# Antibody substitutions against an acetolactate synthase 3 regulatory subunit domain

Target, an acetolactate synthase 3 regulatory subunit domain protein from Maricaulaceae: MTDTIEIAFRPAEGSVLRLIGLVERRGFEVRGLDLPAMRPDADARLKLSVRSREPGRSLETLGAQIARTHGVIGVQTRPAQAIAEGAS

Starting antibody Fv: VH: QVQLVESGGGSVQPGRSLRLSCEASGFTFGLILMHWVRQPPGKGLEWVSSINPAGDDTAYADSVKGRFTISRDNARNSLYLQMNSLRLEDTAFYYCAKDSFIPGQPDSFIDYWGQGTLVTVSS VL: QSVLTQPPSASGTPGQRVTISCSGSSSSIVRNLGYWYQQLPGTAPKLLIYRDKRASSGVPDRFSGSRSGTSASLAISGLRSEDEADYYCAAGDRSDPFRRVFGTGTKVTVL

The site spans a helical stretch (Leu59 to Arg68), strands bearing Glu6, Ala8, Arg45 and Ile73 to Thr77, and loops bearing Arg10, Asp41, Asp43 and His70. Antibody residues are marked HC (heavy chain) or LC (light chain) and numbered sequentially along each chain; unmarked residues belong to the target. All structures and outcomes come from computational prediction, and none has been confirmed by experiment.

## Around Arg10 and Gln76

LC D96R replaces a CDR-L3 aspartate that forms a salt bridge with Arg10. The mutant scores below the starting design. Its placement on the target is uncertain, but exchanging an attractive charge for a repulsive one is a likely cause.

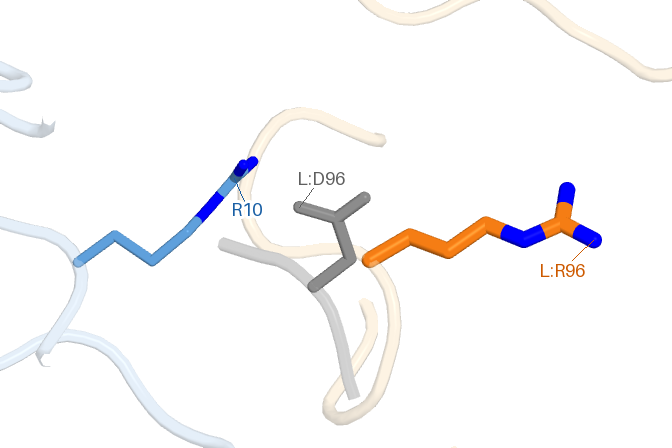
LC D96R near Arg10, with the old side chain gray, the new one orange and target residues blue. Dashes in these pictures mark polar contacts in a single prediction; the text goes by what most predictions agree on, which may be fewer bonds.

HC I102Y alters a CDR-H3 residue that only grazes Arg45 and Gln76. It ranks level with the start and is not kept. The tyrosine merely brushes Glu6 and Gln76, so its ring seems to add little.

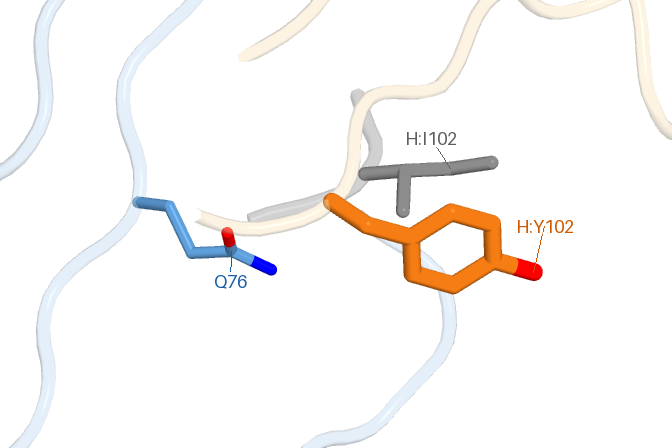
HC I102Y beside Gln76.

LC D96T puts a small, neutral side chain in place of the aspartate paired with Arg10. This mutant is a poorer predicted binder than the start. Again no reliable binding geometry emerges. Since threonine brings no repulsion, losing the negative charge may explain both results at this position.

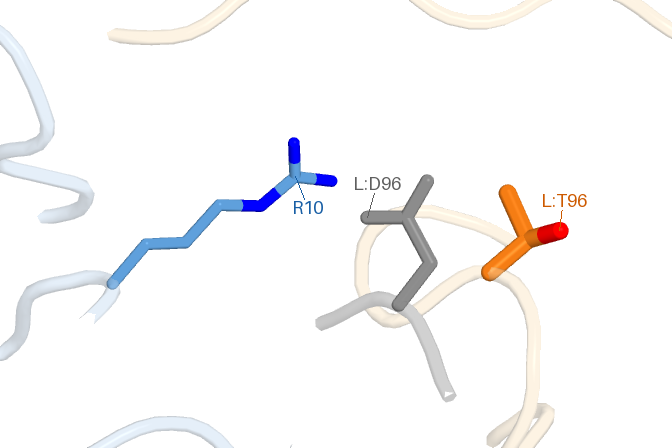
LC D96T near Arg10.

## The helix and its neighboring strands

HC L31Y changes a CDR-H1 leucine in faint contact with Gly63, Ala64, Ala67 and Ile73 to Val75. The mutant scores far above the start and becomes the current lead. The tyrosine packs against Gly63, Val75 and Thr77 and hydrogen-bonds to the Glu60 backbone, while its main chain bonds to that of Val75. It appears to fill the space between helix and strand, with its hydroxyl as an anchor.

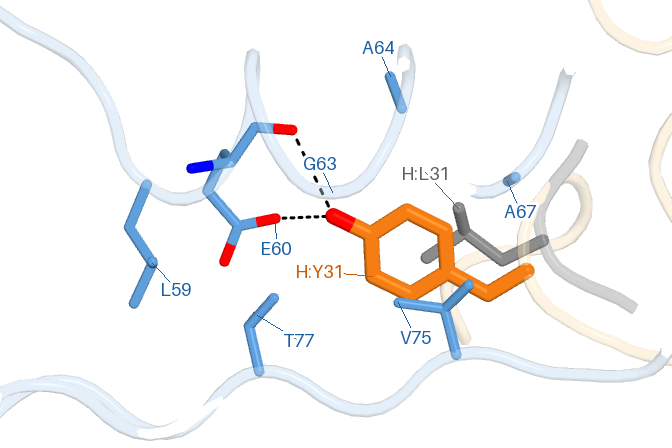
HC L31Y among Glu60, Gly63, Val75 and Thr77.

HC D57I + HC F101N + LC P97Q replaces three residues: a CDR-H2 aspartate paired with Arg10, a phenylalanine lying across Glu6 to Ala8, Arg45 and Gly74 to Gln76, and a proline against Ile73. The combination ranks far lower than the current lead. HC Ile57 rests on Arg10 and Gly71, LC Gln97 meets Asp43 and Ile73, and HC Asn101 only skims Val75 and Gln76. The lost salt bridge and aromatic packing could both contribute.

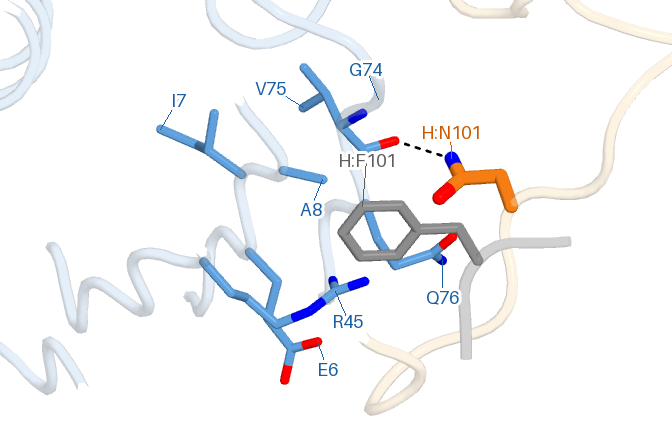
HC F101N with Glu6, Ala8, Arg45, Val75 and Gln76.

HC Y31T shortens the side chain that reaches Glu60, Gly63, Val75 and Thr77. The result is a much poorer predicted binder. Threonine keeps the main-chain bond to Val75 but packs only against Ala67, suggesting that the tyrosine's value lies in its ring and hydroxyl.

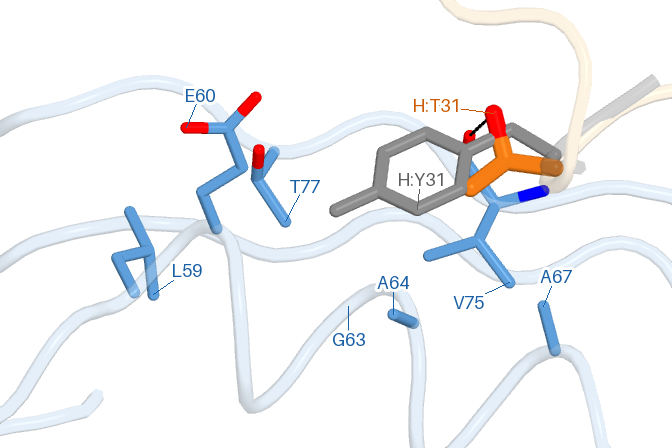
HC Y31T with Glu60, Gly63, Ala67 and Val75.

HC Y31R + HC S108G + LC R31G exchanges that same tyrosine, a serine hydrogen-bonded to Asp43, and a CDR-L1 arginine that contacts Pro40 to Ala42 and pairs with Asp43. The mutant falls far below the current lead. It cannot be placed confidently on the target, and no single substitution can be blamed.

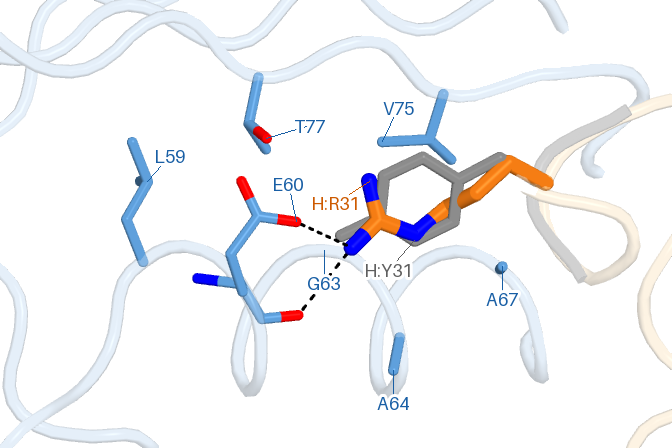
HC Y31R with Glu60, Gly63, Val75 and Thr77.

## CDR-H3 along Arg45

HC D107G removes the side chain of a residue whose backbone hydrogen-bonds to Arg45. This mutant ranks higher and becomes the current lead. The bond persists and the HC Ile102 backbone adds another to Arg45, although HC Ser108 loses its bond to Asp43. Glycine's flexibility may let the loop settle more favorably.

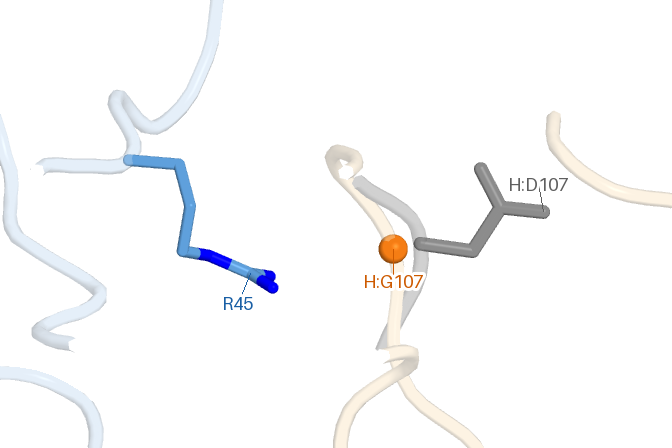
HC D107G beside Arg45.

HC F101Y adds a hydroxyl to the ring that covers Glu6, Ala8, Arg45 and Gly74 to Gln76. It scores far below the current lead. The tyrosine retains only Glu6 and Ala8, and the backbone bonds from HC Ile102 and HC Gly107 to Arg45 disappear. This surface seems to suit a wholly nonpolar ring, and the hydroxyl may displace the loop.

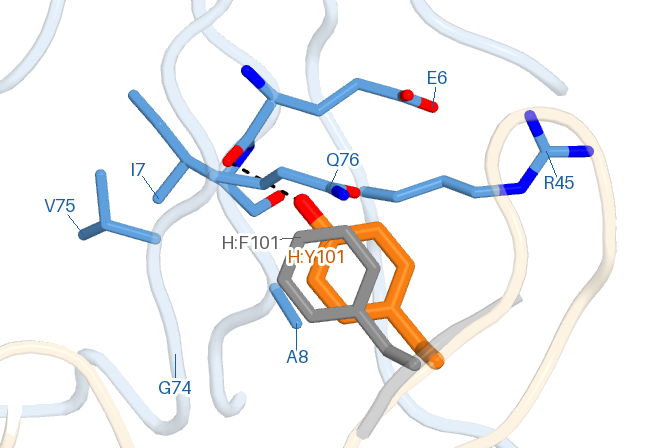
HC F101Y with Glu6, Ala8, Arg45 and Gln76.

## The light-chain loops

LC F98L trims a CDR-L3 side chain resting on Arg10 and Ile73. The mutant is a better predicted binder and is carried forward. Leucine keeps only the Ile73 contact, while LC Arg94 gains a salt bridge with Asp41. A smaller hydrophobic residue may give the loop room to make that pair.

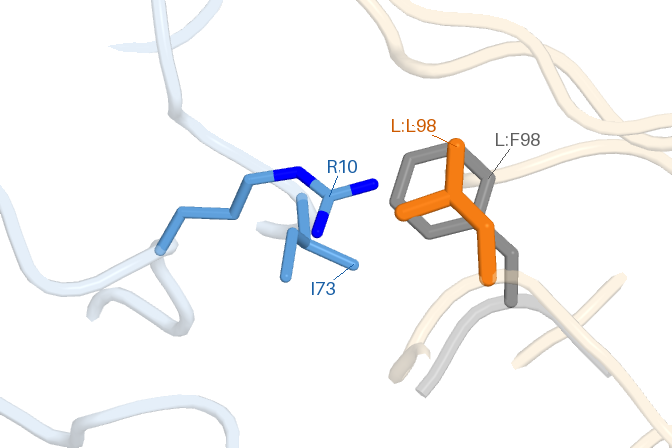
LC F98L with Arg10 and Ile73.

LC I29T changes a CDR-L1 residue with no persistent target contact. The ranking is essentially unchanged, and the current lead stays. Threonine also remains clear of the target, which probably explains the indifference.

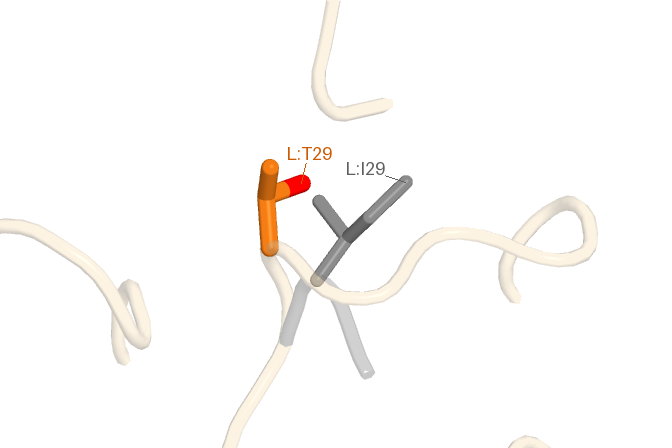
LC I29T, with no target residue close enough to draw.

LC L98D introduces a charge where leucine lies against Ile73. This mutant ranks lower than the current lead. Aspartate scarcely reaches Ile73, so a smaller side chain seems useful here only if it preserves hydrophobic contact.

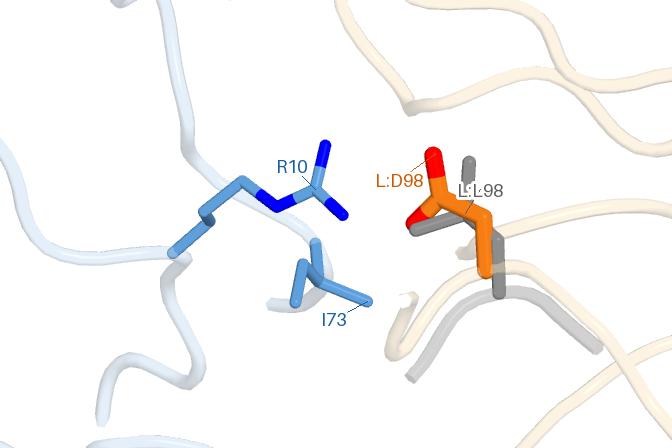
LC L98D with Arg10 and Ile73.

## CDR-H1, CDR-H2 and their surroundings

HC G30I + LC I29T + LC G92N changes a glycine that grazes Ala67 and two residues without lasting target contacts. Together they score above the current lead, and all three are kept. HC Ile30 packs against Ala64, while both LC residues stay off the target. The added helix contact is a plausible cause, but only LC I29T has been tried alone.

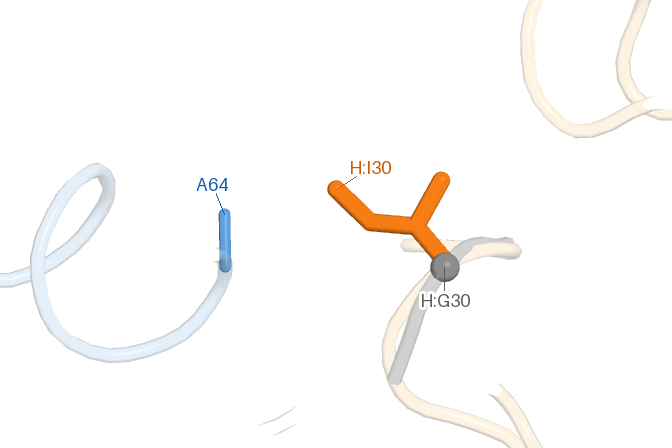
HC G30I beside Ala64.

HC Y31G + HC P103L + HC S108A replaces the tyrosine between helix and strand, a proline against Gln76, and a serine now just brushing Arg45. The mutant is a far poorer predicted binder. HC Leu103 reaches Glu6, Gln76 and Arg78, HC Ala108 makes no stable contact, and HC Gly31 only grazes Ala67, Gly74 and Val75. Losing the tyrosine probably matters, given the HC Y31T result, though the other substitutions may contribute.

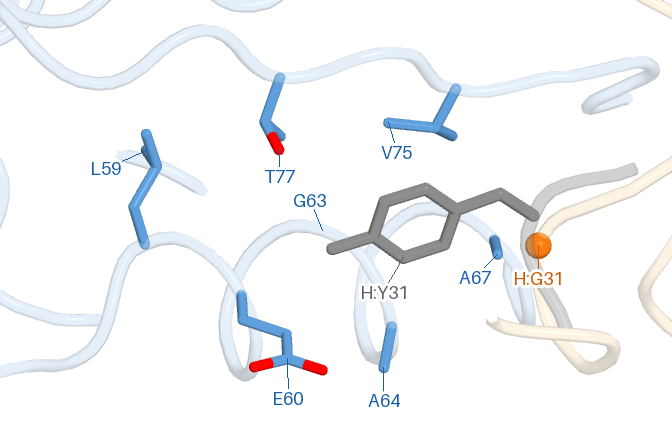
HC Y31G with Glu60, Gly63, Ala67 and Val75.

HC D57Y swaps the CDR-H2 aspartate paired with Arg10 for an aromatic residue. It scores below the current lead. Tyrosine packs against Arg10 and Ile73, but LC Asp96 also loses its salt bridge to Arg10, and LC Pro97 its contact there. Packing apparently does not make up for the charge pairs.

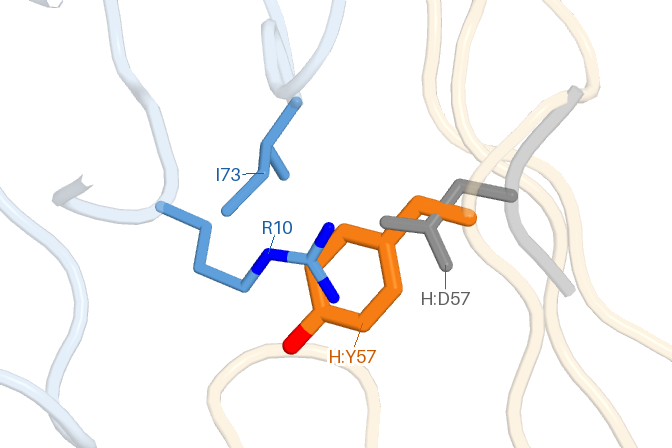
HC D57Y with Arg10 and Ile73.

## The whole interface

The best design carries HC G30I + L31Y + D107G and LC I29T + G92N + F98L. It ranks far higher than the start, and its interface is predicted with confidence.

Final sequence: VH: QVQLVESGGGSVQPGRSLRLSCEASGFTFIYILMHWVRQPPGKGLEWVSSINPAGDDTAYADSVKGRFTISRDNARNSLYLQMNSLRLEDTAFYYCAKDSFIPGQPGSFIDYWGQGTLVTVSS VL: QSVLTQPPSASGTPGQRVTISCSGSSSSTVRNLGYWYQQLPGTAPKLLIYRDKRASSGVPDRFSGSRSGTSASLAISGLRSEDEADYYCAANDRSDPLRRVFGTGTKVTVL

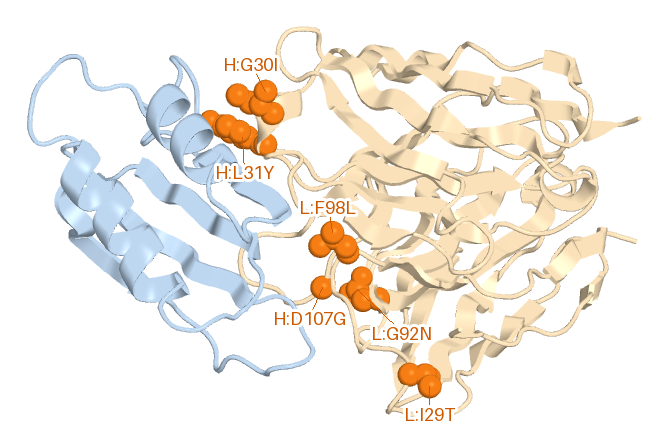
The final complex, with the target pale blue, the binder pale orange and side chains that differ from the start as orange spheres.

The predictions favor tyrosine at HC 31, bridging helix and strand, and phenylalanine at HC 101, across the strands. Arg10 is best met by aspartates at both HC 57 and LC 96, and Ile73 by leucine at LC 98. Arg45 is held through the CDR-H3 backbone, with glycine preferred over aspartate at HC 107. Isoleucine at HC 30 may help by covering Ala64. The same predictions argue against a small residue at HC 31, polar groups at HC 101, a negative charge at LC 98, and giving up either aspartate facing Arg10.